A minibinder against a HicB-like antitoxin from Sulfurimonas

The surface that the binder covers on this HicB-like antitoxin domain from Sulfurimonas consists of an exposed β-strand, a helix lying beside it, and a neighbouring strand and loops rich in acidic residues. The binder, 92 residues long, meets it mainly with its fourth strand and second helix.

Target sequence: MMKKQITKFYKIKELKNMQYIAFMHKEDDDYVAVVPDLGFTSSYGETFAKAVEMIKEAAELYCEDLKTLPKASTLEELLQRDDLDLEPNAIPQLIDVKIS

Starting binder: MEELIRLIERLIRRILESEEEALRIKLEYLDDDLHVLVAKRRNDDGTDTIIVRVWRDDGEPLFFVRGKVNPKDPRAVRRFLRFVRRIVRRRV

Here is the predicted structure of the unmutated complex.
């Protein structure tokens, strides 16, 4: 009786983190977050911390179907752009985005 | 601008009130052709994850909005609509 050799190969999905800059500002009762590098992905929350949580989730959703990830601009590169229409009081926030 | 906002708000209300999971339209706005996608996914807690994506005919993204909305909570719905309206005014 021949022994059947079963070789199980499975790929462990590589976990990647990309860091993108979100610009945060307060508008009325909402904290608003926008990520210019990710097609102006936007979300909001009732607190700063909640808005950060929400924009991370939005960014992960935006990236879910992409074949290639957008380049992550530096703050200097973003501040040189004239198409961002940033609020004067916008705060840059680095966010970790899980890429699956 | 106001007509575009009303259209997007109508799509959002329609998707929240129906079984439809995605609505996509193409329209002419200020000599551009725009694509609008409104889509939802029901979460286990009864809320919907709603996205609104707008891009130009050449593929250039204008914005991607994501919100988590309890469709039975009128305040949550109004807050989401207000947020989308702000983004449309800024990016389009």

All structures and changes in binding described here come from computer prediction, with no laboratory measurement behind them. Each mutant is compared with the parent sequence, meaning the highest-ranked design at that point.

The first mutant, F64R, ranks far lower than the starting binder. F64, on the binder's fourth strand, rests against target T41, L61 and Y62 while its backbone hydrogen-bonds to that of S42. With arginine there, the complex cannot be modelled reliably, probably because a charged group is poorly accommodated in this largely nonpolar site.

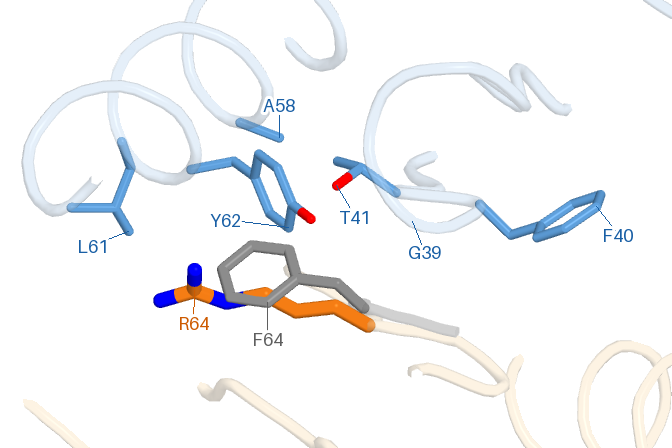
F64R near target T41, L61 and Y62, with the old side chain gray, the new one orange and target residues blue. Throughout, dashed lines are the polar contacts of just the one model drawn; some don't hold up in repeat predictions, and the text doesn't count them.

R79Y and R86H, made together on the second helix, are predicted to be very damaging. R79 forms salt bridges with target D30 and E46, and R86 with E27, D28 and D30. The tyrosine finds no lasting partner, the histidine only grazes H25 and E27, and binder R82 and R90 also lose salt bridges. Removing this much positive charge opposite an acidic surface is a plausible cause.

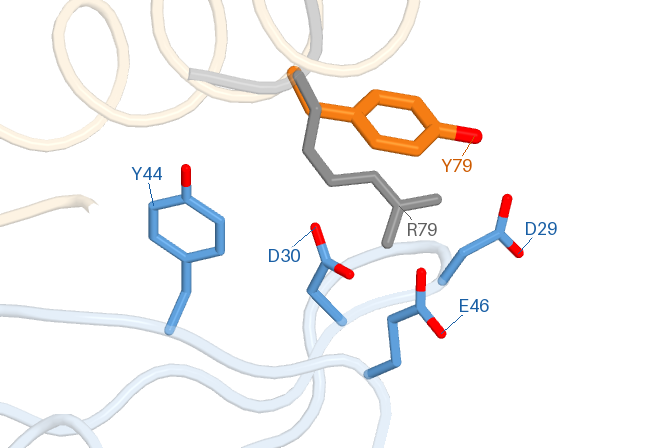
R79Y with target D30, Y44 and E46.

R90K, late in the second helix, is predicted to be tolerated. The arginine pairs with target E27 and E87; the lysine keeps E87 and lies against D85, hydrogen-bonding to its backbone. Either cation seems to serve, and the parent sequence stays as it is.

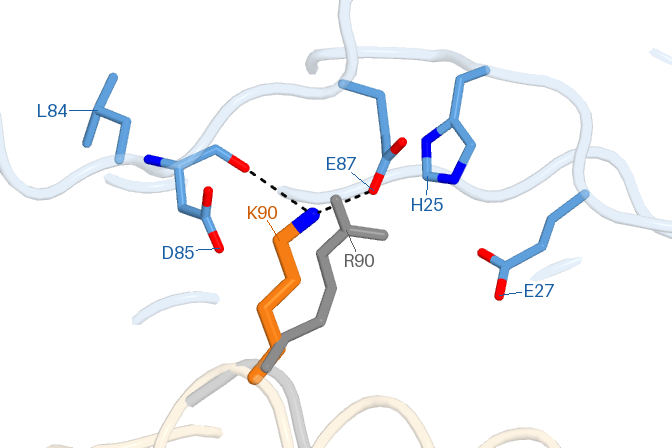
R90K with target E27, D85 and E87.

With L62F on the fourth strand and R91Q near the C-terminus, the modelled interface deteriorates sharply. L62 only brushes target G39 and F40, whereas R91 lies against F40 and hydrogen-bonds to the backbone of D83 and L84. The mutant has no dependable placement on the target, so crowding by the new ring cannot be distinguished from loss of the arginine's reach.

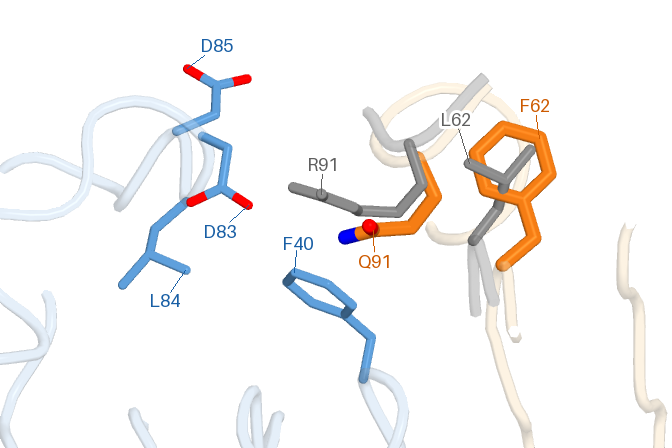
R91Q and L62F with target F40, D83 and L84.

Combining R53K, on the third strand, with the loop edit P61F has a strongly negative predicted effect. R53 makes slight contact with target Y62, and P61 sits against G39. How the mutant docks is uncertain. Proline restricts the backbone and may shape the loop leading into the fourth strand, but neither edit is tested alone.

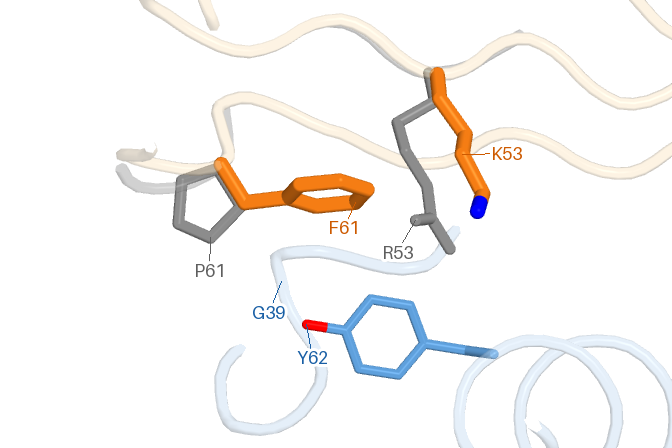
P61F and R53K with target G39 and Y62.

R79K leaves the ranking essentially unchanged and is not retained. Lysine preserves the contact with target Y44 and the salt bridge to D30, though not the one to E46. Nearby, binder R82 switches from D30 to D28 and R86 lets go of D30, suggesting that these flexible charges can exchange partners at little cost.

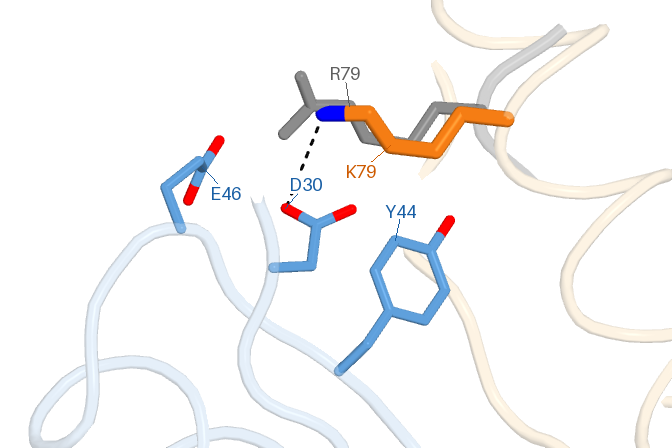
R79K with target D30, Y44 and E46.

R86W ranks about level with the parent sequence and is also left behind. The arginine's salt bridges to target E27, D28 and D30 give way to an indole ring spread over H25, E27, V32 and V34, while binder R79 and I87 lose some packing. The new nonpolar contact may offset the lost charge, which the smaller histidine tried earlier would be less able to do.

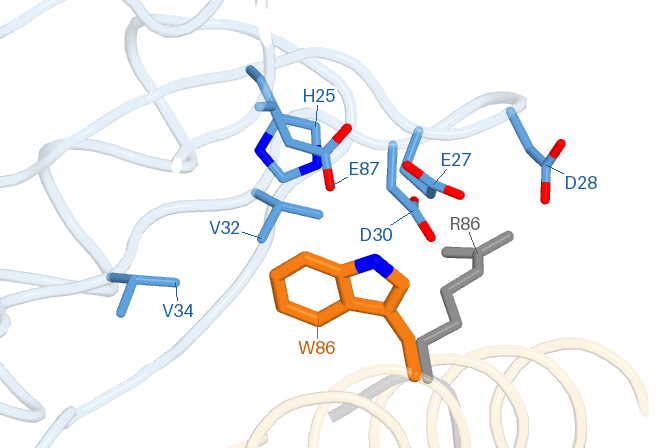
R86W with target H25, E27, V32 and V34.

R66A, on the fourth strand, is predicted to be advantageous. Alanine gives up the arginine's salt bridge to target E57 but keeps the contact with A58 and the main-chain hydrogen bonds to S42 and S43. Binder R41, on the second strand, gains a salt bridge to target E64. A small side chain may let the strand settle more comfortably beside the target helix. This mutant becomes the parent sequence.

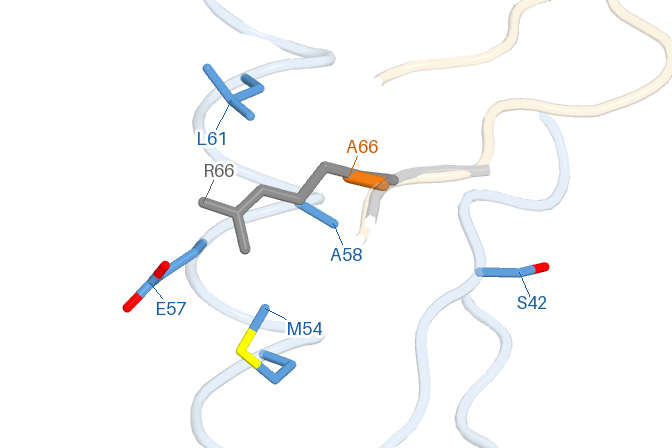
R66A with target S42, E57 and A58.

The pair F64V and I87A ranks much worse than this new parent. Valine maintains backbone pairing with target S42 and still touches T41 and Y62, but falls short of L61. On the second helix, alanine loses the isoleucine's contact with S42, and binder R86 parts from D28. Both edits remove nonpolar bulk, so either could contribute.

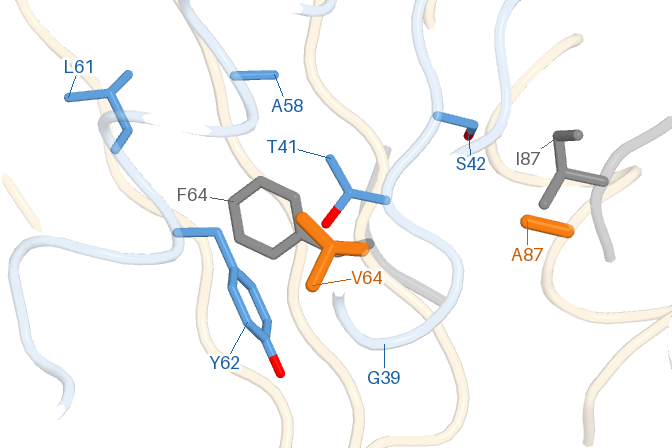
F64V and I87A with target T41, S42, L61 and Y62.

For F80Y, on the second helix, the predicted effect is neutral, and the edit is not kept. Both rings lie against target Y44, and the added hydroxyl makes no new hydrogen bond to the target. Binder R41 gains contact with target L61 without evident benefit.

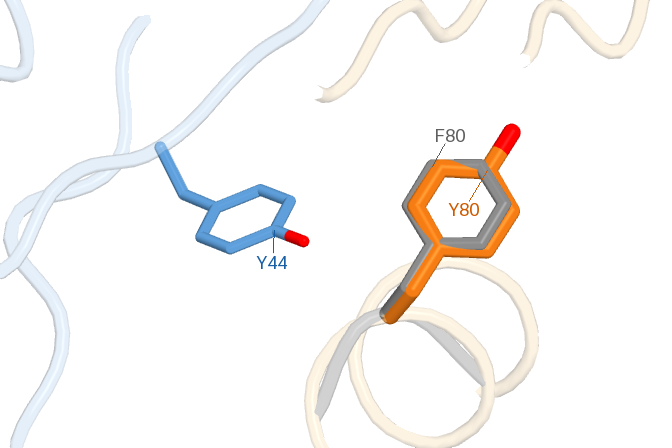
F80Y with target Y44.

F64P together with R90Q ranks far lower. In the parent sequence, F64 occupies the site formed by target T41, L61 and Y62, and R90 pairs with D85 and E87; the mutant yields no trustworthy complex. Proline lacks both the aromatic ring and the backbone NH used in strand pairing, making it the likelier culprit, although the lost charge may also matter.

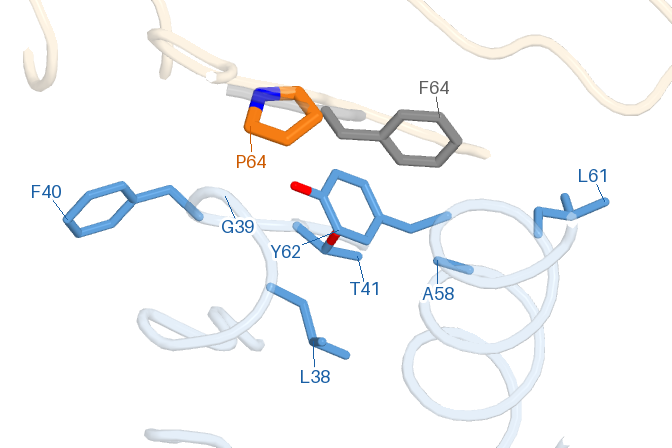
F64P, laid onto the pose of the earlier design, with target T41, L61 and Y62.

V65T, on the fourth strand, is predicted to be damaging. Valine hardly touches target S42, whereas threonine hydrogen-bonds to its backbone. However, binder I87 loses contact with S42, and R91 loses its bond to the D83 backbone. The valine may serve mainly to support the binder's own packing, a role that the new polar contact would not replace.

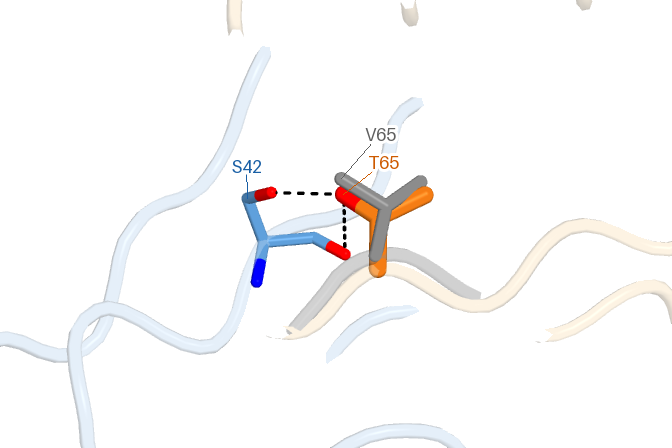
V65T with target S42.

When G67H, on the fourth strand, is combined with R79K, the modelled interface improves. Glycine offers almost nothing to the target, while histidine hydrogen-bonds to S43 and the backbone of Y44 and nestles against Y44 and M54. K79 keeps the arginine's salt bridges to D30 and E46, though binder I87 slips away from S42. Since R79K alone was neutral in an earlier parent, the histidine probably supplies the gain. Both edits enter the parent sequence.

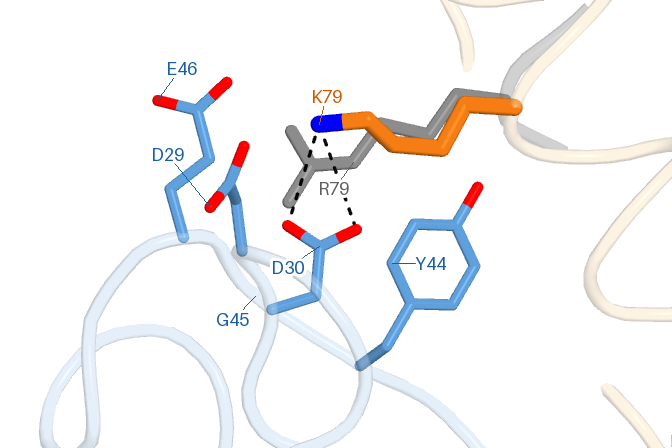
R79K with target D30, Y44 and E46.

L27A with H67Q ranks about the same as the updated parent and is not adopted. Binder position 27, on the first strand, has no persistent contact with the target in either form. Glutamine reproduces the histidine's hydrogen bonds to target S43 and Y44 but no longer covers M54. The K79 salt bridge to E46 and the F80 contact with Y44 also disappear, at no apparent net cost.

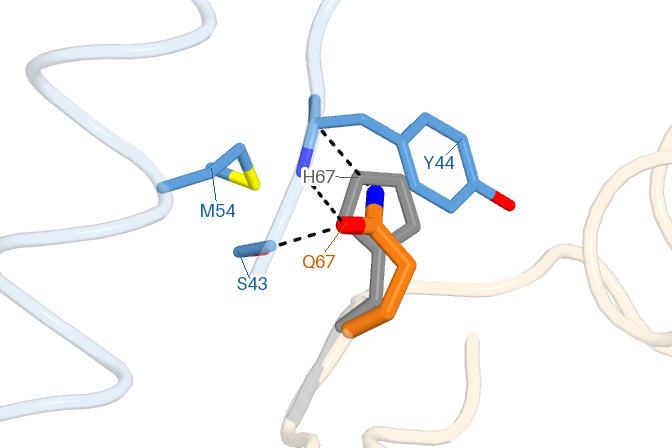
H67Q with target S43, Y44 and M54.

K68R, on the fourth strand, and R90K are jointly predicted to be tolerated. K68 only skims target M54 and E57, whereas the longer arginine lies against M54 and forms a salt bridge with E57. K90 again holds E87 and adds D85. The extra contacts bring no clear advantage, perhaps because exposed polar groups are already well solvated, and the parent sequence stands.

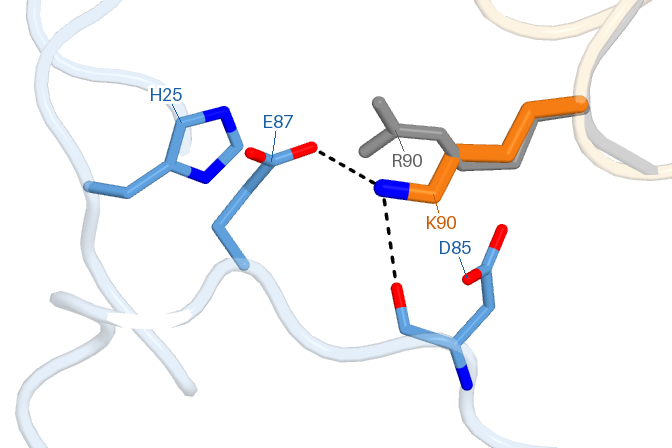
R90K with target D85 and E87.

The combination of H67Q and K68R likewise has little predicted effect and is not carried forward. Q67 retains the hydrogen bonds to target S43 and Y44 while releasing M54, and R68 takes up M54 and E57. Both glutamine mutants suggest that position 67 needs a polar group able to reach the target strand, and that a ring is optional.

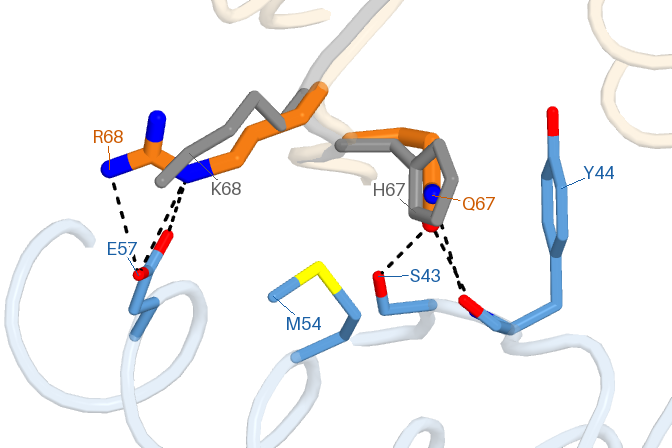
H67Q and K68R with target S43, Y44, M54 and E57.

R91Y ranks neither higher nor lower to any clear degree, leaving the parent sequence in place. Tyrosine keeps the contact with target F40 but drops the hydrogen bond to the D83 backbone, while binder I51 and I87 gain contact with target L61 and S42, respectively. Covering F40 may matter more here than carrying a charge.

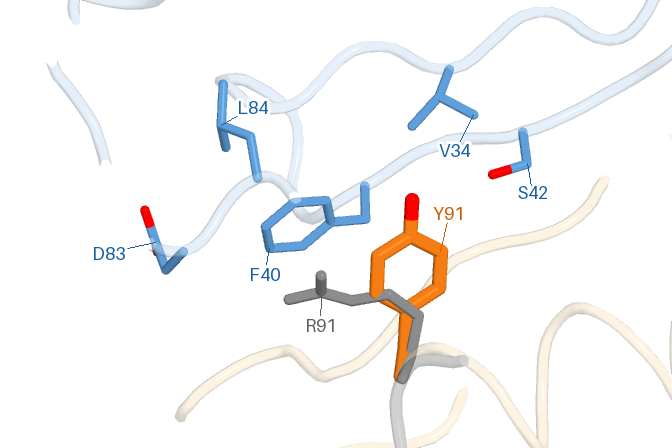
R91Y with target F40, D83 and L84.

With A76V and K79E, both on the second helix, the predicted effect is negative. The alanine's faint contact with target Y44 disappears in the valine. Glutamate forfeits the lysine's salt bridges to D30 and E46 and scarcely reaches Y44. Repulsion between like charges is the natural explanation, though the valine's share is unknown.

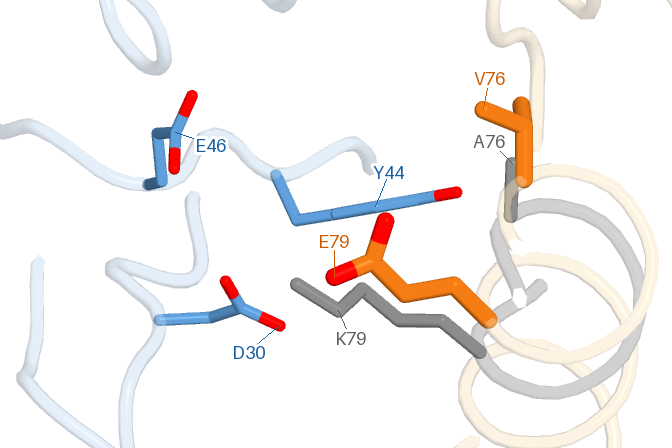
K79E and A76V with target D30, Y44 and E46.

F64I ranks far worse than the parent sequence. Isoleucine preserves backbone pairing with target S42 and contact with Y62, but loses T41 and L61; a new contact between binder I51 and target L61 does not make up for this. Hydrophobicity alone thus appears insufficient, and the site seems to need the reach and flat shape of the phenyl ring.

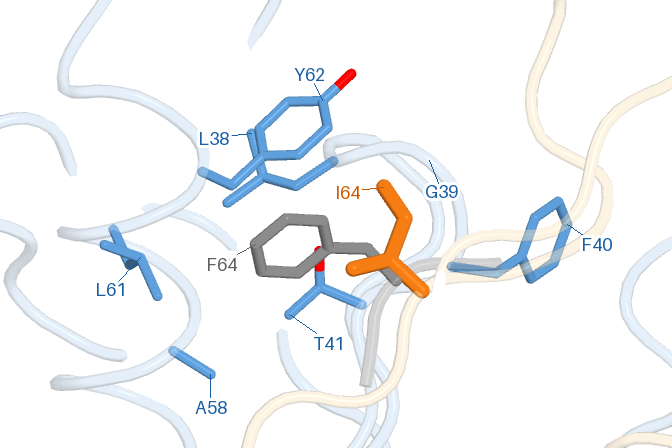
F64I with target T41, L61 and Y62.

The best design overall carries R66A, G67H and R79K. It ranks far higher than the starting binder, and its interface is predicted with confidence.

Final binder: MEELIRLIERLIRRILESEEEALRIKLEYLDDDLHVLVAKRRNDDGTDTIIVRVWRDDGEPLFFVAHKVNPKDPRAVRKFLRFVRRIVRRRV

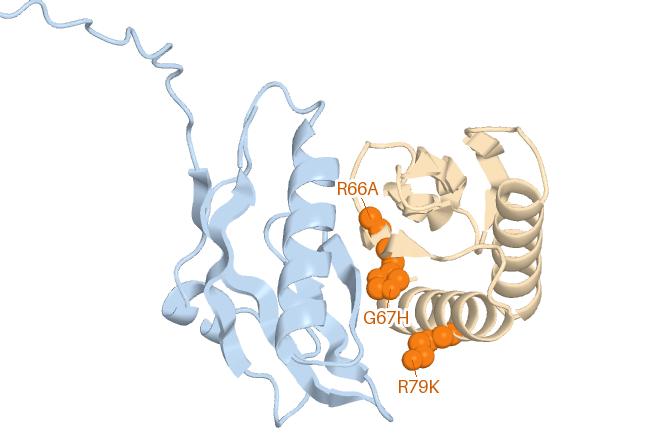
The final complex, with the target pale blue, the binder pale orange and the side chains that differ from the start as orange spheres.

For this target, the predictions favor a binder strand that pairs with the backbone at S42 and presents well-fitted side chains along it. Binder position 64 is best as phenylalanine, against target T41, L61 and Y62. Position 66 does better with alanine than arginine beside A58, and position 67 suits histidine or glutamine, hydrogen-bonding to S43 and Y44.

On the binder's second helix, the favored pattern is arginine or lysine at 79, facing target D30 and E46, and at 90, facing E87. Position 80 accepts phenylalanine or tyrosine against Y44, position 86 arginine or tryptophan near E27, and position 91 arginine or tyrosine over F40. Binder F83 covers target V32 and S42 to Y44 in both the starting and final models, but is never varied.

The predictions argue against replacing F64 or putting threonine at 65 and, less directly because those edits come in pairs, against removing the positive charge at 79 or disturbing P61 and L62. An added salt bridge or hydrogen bond does not by itself promise stronger predicted binding; the fit of the side chains along the paired strand appears to count for more.